The target is a bacterial NAD-dependent epimerase/dehydratase family protein.

Target sequence: MLGPDYSHSIRLITNMLNGQPGCLNVNSCCVDVRDVADLHLRAMTDPAARGERFLATVGKSMWMIEIAKLLRQHFGKKAGKVSTEVWPDEQVRIASRTNEQLKAVVPLLNYDMNATGEKAERLLGWAPQSREGAIIATAESLFRLGLVSA

Starting binder sequence: RLVQAEIPVGENVDVVDLYGFDSPREARDVGRELIAHVRARLPSDIELRAEIEPIFDPASGTWIARVTFTVRPR

In silico complex, binder last:
Amino acid sequence: MLGPDYSHSIRLITNMLNGQPGCLNVNSCCVDVRDVADLHLRAMTDPAARGERFLATVGKSMWMIEIAKLLRQHFGKKAGKVSTEVWPDEQVRIASRTNEQLKAVVPLLNYDMNATGEKAERLLGWAPQSREGAIIATAESLFRLGLVSA
Amino acid sequence: RLVQAEIPVGENVDVVDLYGFDSPREARDVGRELIAHVRARLPSDIELRAEIEPIFDPASGTWIARVTFTVRPR
Repeated sequence: MLGPDYSHSIRLITNMLNGQPGCLNVNSCCVDVRDVADLHLRAMTDPAARGERFLATVGKSMWMIEIAKLLRQHFGKKAGKVSTEVWPDEQVRIASRTNEQLKAVVPLLNYDMNATGEKAERLLGWAPQSREGAIIATAESLFRLGLVSA
Repeated sequence: RLVQAEIPVGENVDVVDLYGFDSPREARDVGRELIAHVRARLPSDIELRAEIEPIFDPASGTWIARVTFTVRPR
């Protein structure tokens, strides 16, 4: 596997593009680490940031099914392995009894992070890459690097 | 890299929490990537020191990379 700088979201996208069966009812915030660095630098230098707490996320967090639909819509045949079948939470809980990877997912089922970066945009002029753009760019890199196959 | 992050800001902004890693090693590696991007954009007359603390988050079952920055003139 390539270097360990994968985030949870990158692994999710990789698995989806490689044909992981079904979408779980899990939710992810998607922001590029370069935009996080930009937000941090803005917060270091702008007096309006003092005493505030910012979330570095773009728009509203996305459900796995939304990411799946985005990938299929944008990439067409290249994303042909991406499933849009949503697994009921109870089936996931049952399967988790014998699957350690799914046990880690169970607390996340239907948990809406409801995170937004609106405060950073409003107070600091933070202008991150769109969540859709970040996901698409990630997938393009995975295809280019040969980490997934069309 | 796609990450989730929170930036609590005090007198000087010195902490970024990056969320959602599968291991402490992954958390450290993405934390280093953040540090590199911050360092590349700082003026050359500013010294940046950074430390990464991986923290297990039991609520999510994933790791957090807490990156602490200290800046000072060279």

Every structure and binding outcome here comes from computation, not from experiment.

## Mutant 1: E11->V

Binder loop residue E11 only grazes target R50. What happens when valine takes its place?

Predicted binding is essentially unchanged, so the parent sequence stays. V11 has no lasting target contact, and some contacts elsewhere drop out, including the salt bridge from binder E26 to target R11. The glutamate probably contributes little in this parent sequence.

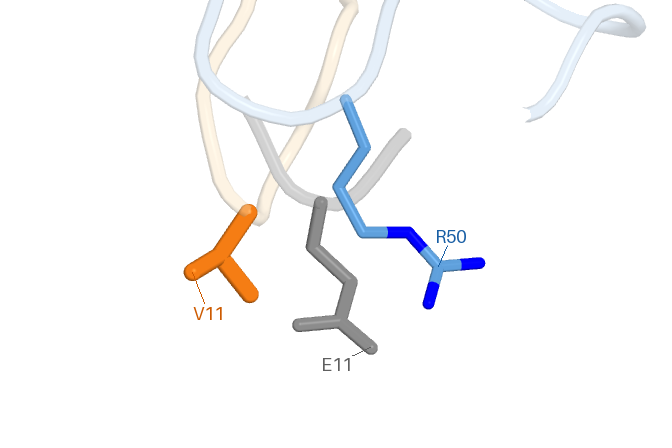
E11->V beside target R50, with the old side chain gray, the new one orange and target residues blue. Throughout, dashed lines are the polar contacts of just the one model drawn; the text follows the consensus of the predictions, so the two can differ.

## Mutant 2: V3->Q

In the binder's N-terminal loop, V3 rests against target V33 and shares a backbone hydrogen bond with target V31. How does glutamine fare here?

The mutant scores below the parent sequence and is dropped. The model cannot place it reliably on the target. A longer, polar side chain may be a poor partner for the nonpolar target V33.

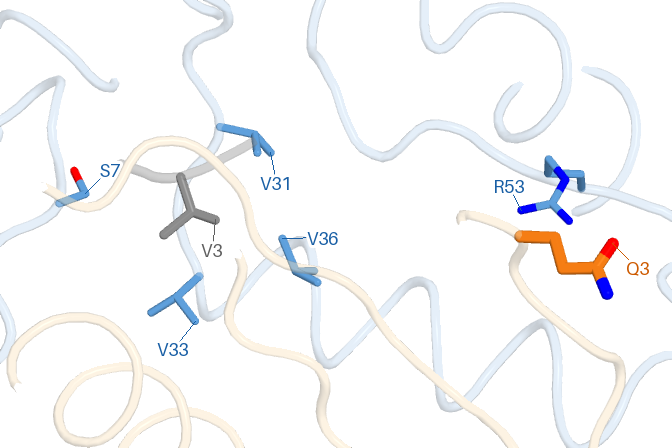
V3->Q overlaid on the parent pose, with target V31, V33 and V36.

## Mutant 3: A5->I

A5, in the binder's first strand, touches target V36 and hydrogen-bonds to target A56, backbone to backbone. What does isoleucine do?

It brings a predicted loss, with no dependable binding pose, so alanine stays. The paired backbones probably leave little room for a bulky, branched side chain.

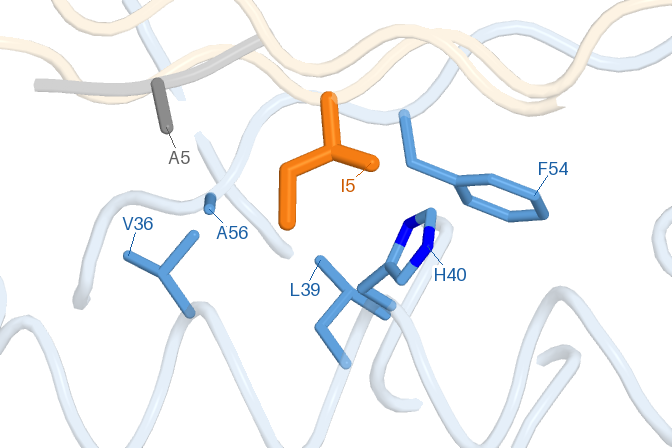
A5->I overlaid on the parent pose, among target V36, L39, F54 and A56.

## Mutant 4: E11->Q

Glutamine keeps the shape of binder E11 but removes its charge. Does that matter for a loop residue in faint contact with target R50?

By the model, this mutant is about as likely to bind as the parent sequence, which is retained. Q11 brushes target R50 and G51, while a few contacts fade, including binder V9's backbone bond to target E52. The charge seems dispensable in this background.

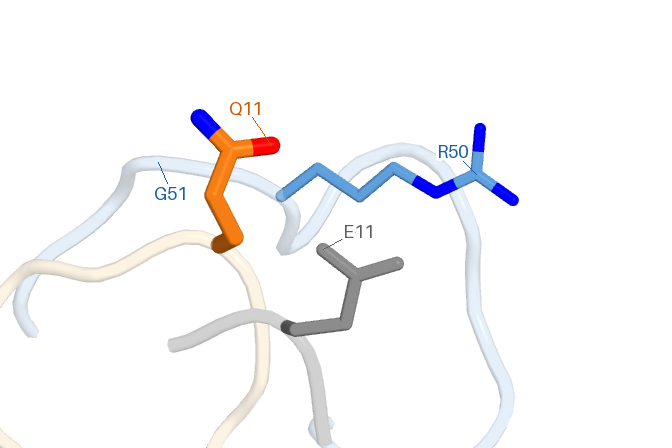
E11->Q near target R50 and G51.

## Mutant 5: A5->G and D14->I

Binder A5 sits against target V36 and bonds to the backbone of target A56, while D14, in the binder's second strand, skims target H40. What follows when both change?

Predicted binding is sharply reduced, no reliable pose emerges, and the pair is discarded. Glycine may loosen the first strand, or isoleucine may suit the target histidine poorly, but the effects cannot be separated.

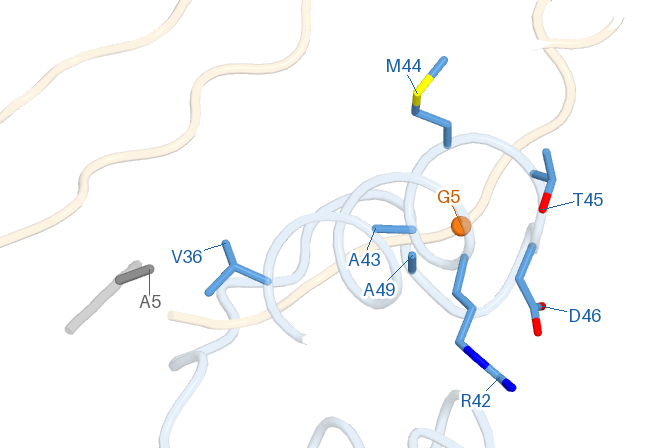
A5->G overlaid on the parent pose, with target residues including V36, A43 and M44.

## Mutant 6: A59->W

Binder A59 lies in a loop with no regular target contact. What is the effect of a large tryptophan there?

The mutant scores about level with the parent sequence and is not kept. W59 just reaches target P107, and binder D22 and E26 each lose a contact with target R11. The position is probably too peripheral for added bulk to help.

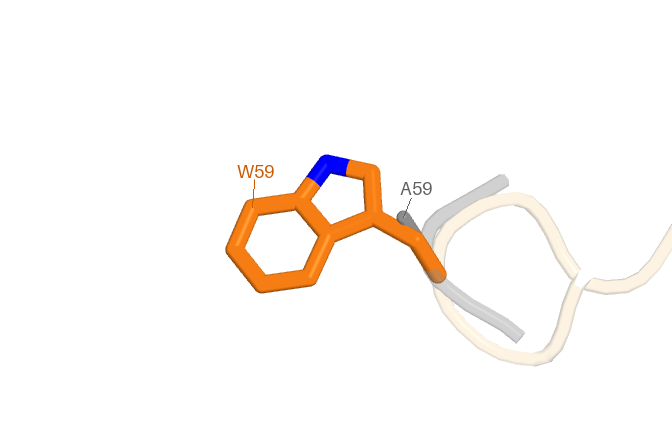
A59->W, with no target residue near enough to be drawn.

## Mutant 7: V3->L and H37->L

Binder V3 touches target V33 and bonds to the backbone of target V31, and H37, on the binder's helix, leans on target R34. How do two leucines compare?

Predicted binding holds steady, and neither is carried forward. L3 only grazes target V36 and A56, and binder R1 and L2 lose some packing. Meanwhile, L37 covers target V33, R34 and A37, and binder D14 gains a hydrogen bond to target H40. Gains and losses may cancel, though neither substitution is tested alone.

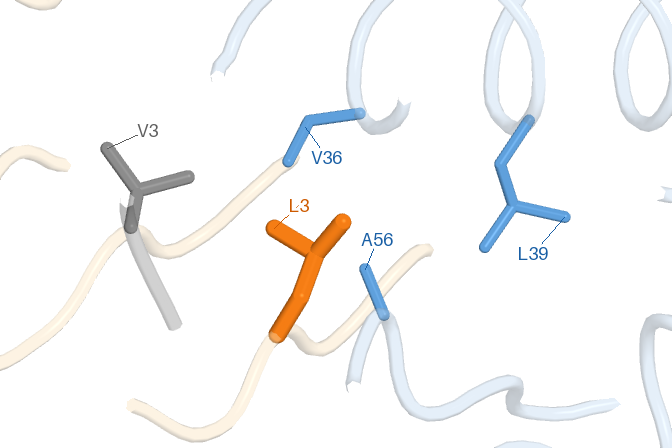
V3->L with target V36, L39 and A56, the parent binder overlaid on the mutant's pose.

## Mutant 8: L2->S and R41->Y

Binder loop residue L2 nestles among target S9, C30, V31, D32, A134, I135 and T138. On the binder's helix, R41 forms a salt bridge with target D38 and touches target L41. What comes of replacing both?

The predicted loss is large, the mutant has no convincing pose, and both substitutions are rejected. Serine probably cannot fill the leucine's largely nonpolar pocket, and tyrosine lacks the charge for a salt bridge. Either or both could be responsible.

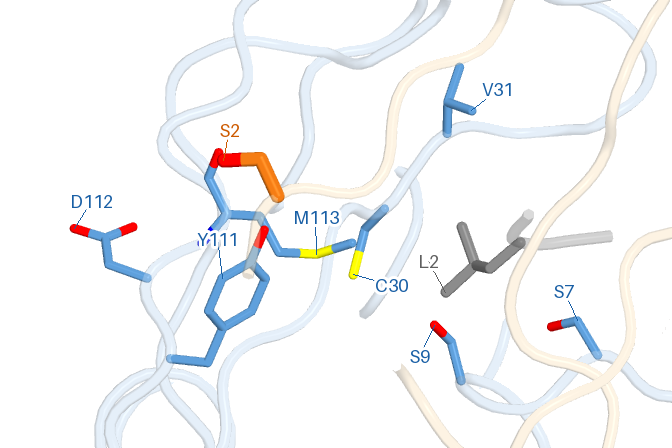
L2->S overlaid on the parent pose, with target S9, C30 and V31.

## Mutant 9: Q4->F

Q4, in the binder's N-terminal loop, lies against target C29 and M113. How does an aromatic ring fare in its place?

Predicted binding is improved, and this mutant becomes the parent sequence. F4 still touches target C29 and now meets target L55, T57 and A115, although binder E26 loses its salt bridge to target R11. The ring likely covers this mostly nonpolar patch better than a polar amide does.

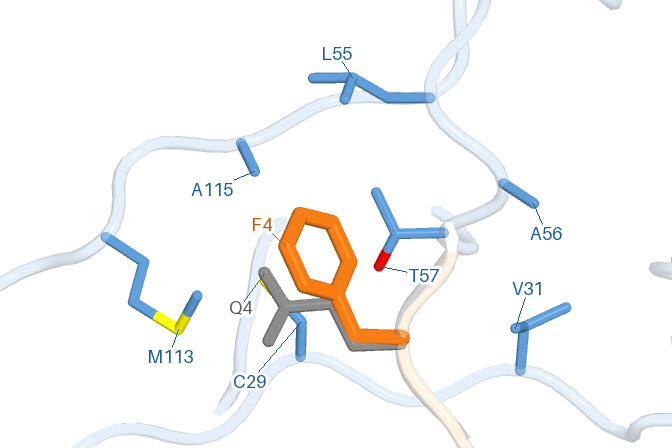
Q4->F among target C29, L55, T57, M113 and A115.

## Mutant 10: D14->L

In the new parent sequence, D14 of the binder's second strand rests on target H40. What does a leucine of similar size do?

It makes the binder far less likely to bind, by the model, so aspartate stays. There is no trustworthy pose to explain the result. Aspartate can accept a hydrogen bond from target H40, as in mutant 7, so a polar group may be preferred here.

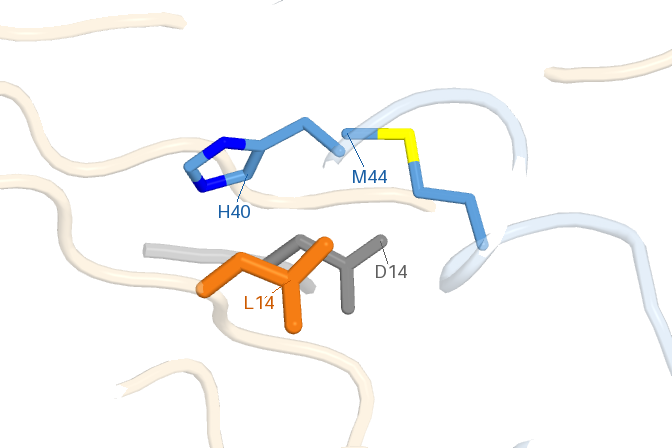
D14->L beside target H40 and M44.

## Mutant 11: R1->M

The binder's first residue, R1, touches target I10 and V33 and shares a backbone hydrogen bond with the latter. What changes with methionine?

This substitution is expected to enhance affinity and joins F4 in the parent sequence. Binder M1 settles against target S9, C30, A134 and I135, and its backbone bonds to target S7. Binder L2 gives up target A134 and T138 but gains a backbone bond to target V31. A flexible, uncharged side chain plausibly suits this largely nonpolar pocket better than arginine.

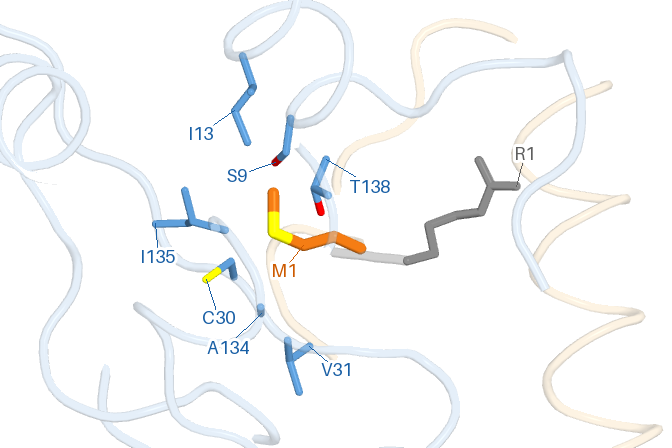
R1->M with target S9, C30, A134 and I135.

## Mutant 12: I7->Y

I7, in the binder's first strand, contacts target L39 and H40 and pairs with the backbone of target F54. How does tyrosine compare?

The mutant scores far below the parent sequence and is set aside. Y7 touches target L39, H40 and F54 and hydrogen-bonds to the backbone of target V36 and H40. However, binder L2 and V9 lose their backbone bonds to target V31 and G51, respectively. Fitting the larger ring may strain the pairing on either side, outweighing the new contacts.

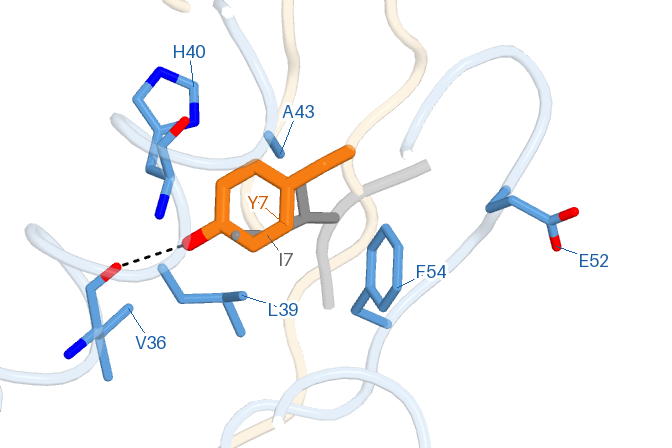
I7->Y among target V36, L39, H40 and F54.

## Mutant 13: A5->L and V30->W

Binder A5 lies against target V36 and pairs with target A56, while V30, on the binder's helix, hardly reaches target V33. What if both side chains grow?

A large predicted loss follows, without a credible pose, and neither substitution is kept. Crowding at binder position 5 would agree with A5->I, but the tryptophan could also interfere.

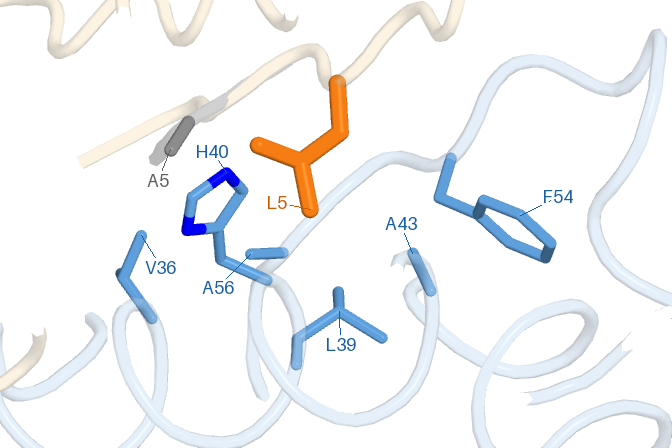
A5->L overlaid on the parent pose, with target V36, L39, F54 and A56.

## Mutant 14: V16->S and Y19->P

In the binder's second strand, V16 touches target H40, and Y19 has no consistent target contact. What do serine and proline do together?

The mutant scores above the parent sequence, and both substitutions are carried forward. S16 stays against target H40 and adds a hydrogen bond to it, while P19 makes no lasting contact. Elsewhere, binder M1 gains packing and a backbone bond with target V33, and binder V13 leaves target H40 and A43. The serine's hydrogen bond is a plausible cause, but this pair alone cannot establish that.

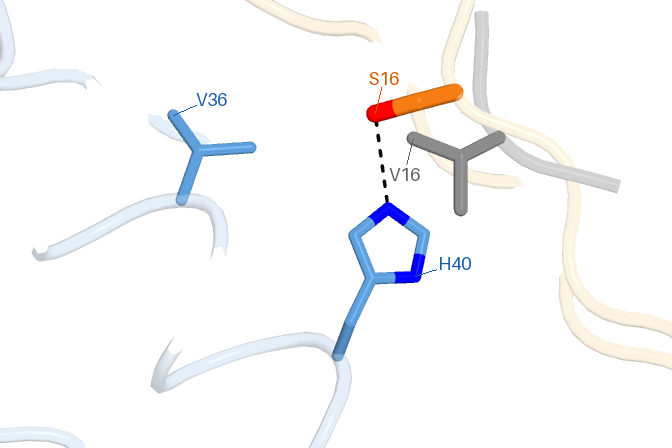
V16->S beside target V36 and H40.

## Mutant 15: S16->V

Binder S16 now touches and hydrogen-bonds to target H40. What happens if valine returns while binder P19 stays?

Predicted binding is greatly reduced, and the model finds no secure pose, so serine is retained. This single substitution shows that S16 matters to the prediction, at least alongside P19. The likely reason is its hydroxyl, which offers the target histidine a bond that valine cannot.

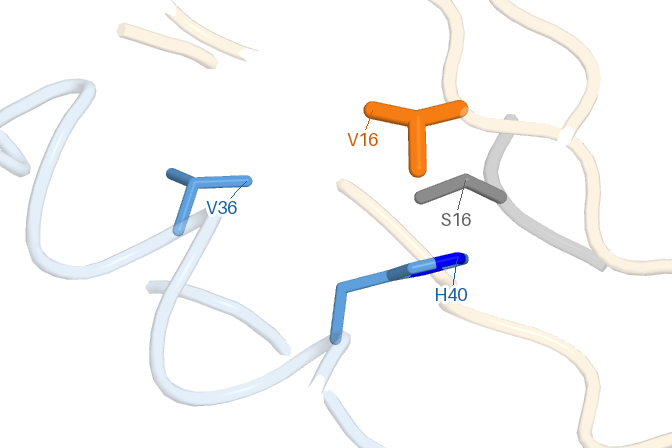
S16->V beside target V36 and H40.

## Mutant 16: F21->N

F21, also in the binder's second strand, rests against target H8. How does a smaller, polar asparagine fare?

The substitution is expected to reduce affinity and is not adopted. N21 keeps no steady hold on the target. Binder A5 also parts from target V36, and binder E6 loses its salt bridge to target R53. The ring's contact may help seat the rest of the binder.

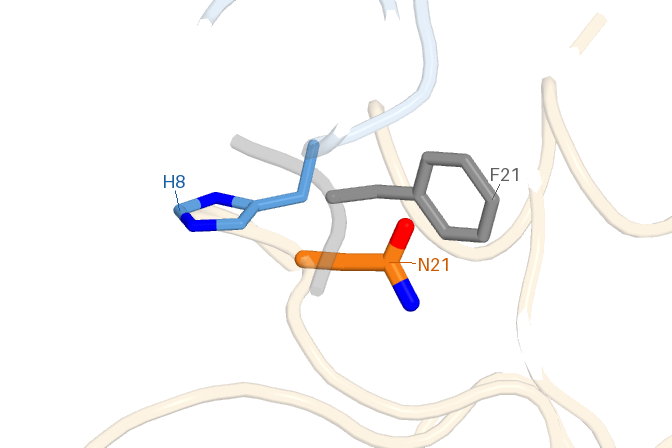
F21->N next to target H8.

## Mutant 17: E11->L

In the current parent sequence, binder loop residue E11 lies against target R50. What does leucine do here?

The mutant is less likely to bind, by the model, so glutamate stays. L11 still touches target R50, and the contacts alone do not explain the drop. Charge attraction may count for more now than in mutants 1 and 4, whose parent sequence scarcely reached that arginine.

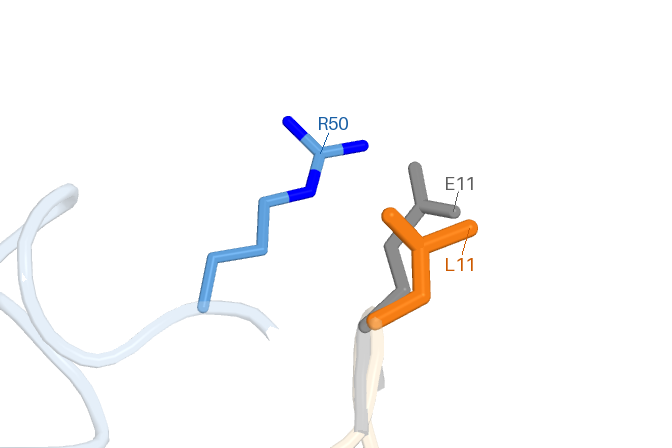
E11->L next to target R50.

## Mutant 18: A5->V and L34->V

Binder A5 touches target V36 and pairs with target A56, and L34, on the binder's helix, spans target V33, V36 and A37. What results from enlarging one and shrinking the other?

The pair scores far below the parent sequence and is dropped. The pose shifts, neither valine touches target V36, and binder M1 leaves target I10 and V33, although V5 keeps the backbone bond. Every mutant that replaces A5 shows a predicted loss, suggesting a fit specific to alanine, but the shorter side chain at position 34 may contribute here.

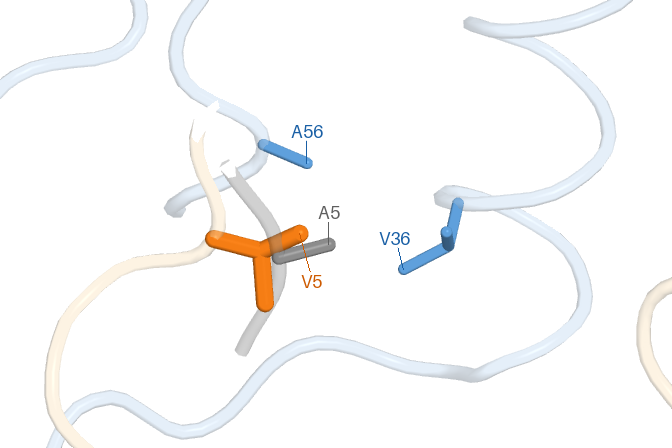
A5->V with target V36 and A56.

## Mutant 19: E11->G and F69->Y

Binder E11 contacts target R50, and F69, in the binder's fourth strand, sits on target H40 and M44. What is the effect of removing one side chain and adding a hydroxyl to the other?

The result is a large predicted loss, and the parent sequence stands. G11 makes a backbone bond to target E52, and Y69 keeps both of the ring's partners. However, binder V9 loses its hold on target A49 and G51, and binder A5 leaves target V36. A rearranged loop or a poorly accommodated hydroxyl could be the cause, and this mutant cannot distinguish them.

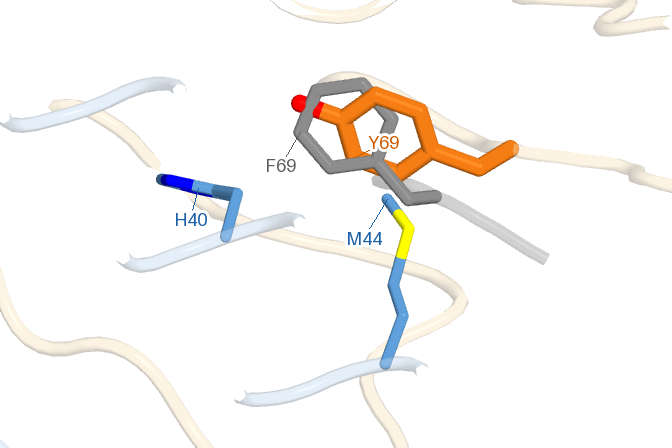
F69->Y against target H40 and M44.

## What this target wants from a binder

The best design overall is mutant 14, which carries R1->M, Q4->F, V16->S and Y19->P. Its predicted binding is greatly improved over the starting sequence, and its interface is modelled with confidence.

Final binder sequence: MLVFAEIPVGENVDVSDLPGFDSPREARDVGRELIAHVRARLPSDIELRAEIEPIFDPASGTWIARVTFTVRPR

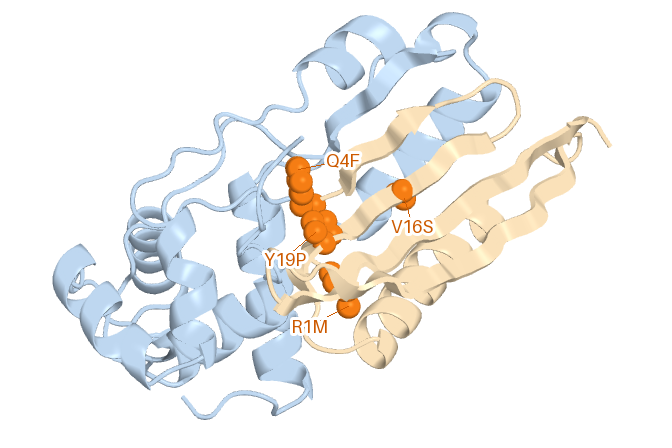
The final complex, with the target pale blue, the binder pale orange and the side chains that differ from the start as orange spheres.

The predictions favor an extended N-terminal segment in which binder M1, V3, A5, I7 and V9 make backbone hydrogen bonds to the target. Its side chains are mostly nonpolar, and their size appears to matter: methionine at position 1, leucine at 2 in the pocket by target A134 and I135, valine at 3, phenylalanine at 4 against target C29 and L55, a small alanine at 5 and isoleucine at 7.

Around target H40, the model favors polar binder residues, namely aspartate at 14 and a hydrogen-bonding serine at 16, the latter tested only with P19. It also prefers phenylalanine to asparagine at binder position 21, against target H8, and glutamate to leucine at 11, against target R50. Binder L34, V38, F69 and V71 add nonpolar packing, and binder E6, D22, E26 and R41 form salt bridges, though none of these is tested alone.

The predictions argue against glutamine at binder position 3, replacing alanine at 5, tyrosine at 7, and aliphatic side chains at 14 or 16. They also suggest that new contacts from a larger side chain are worth little if the neighboring backbone pairing is lost.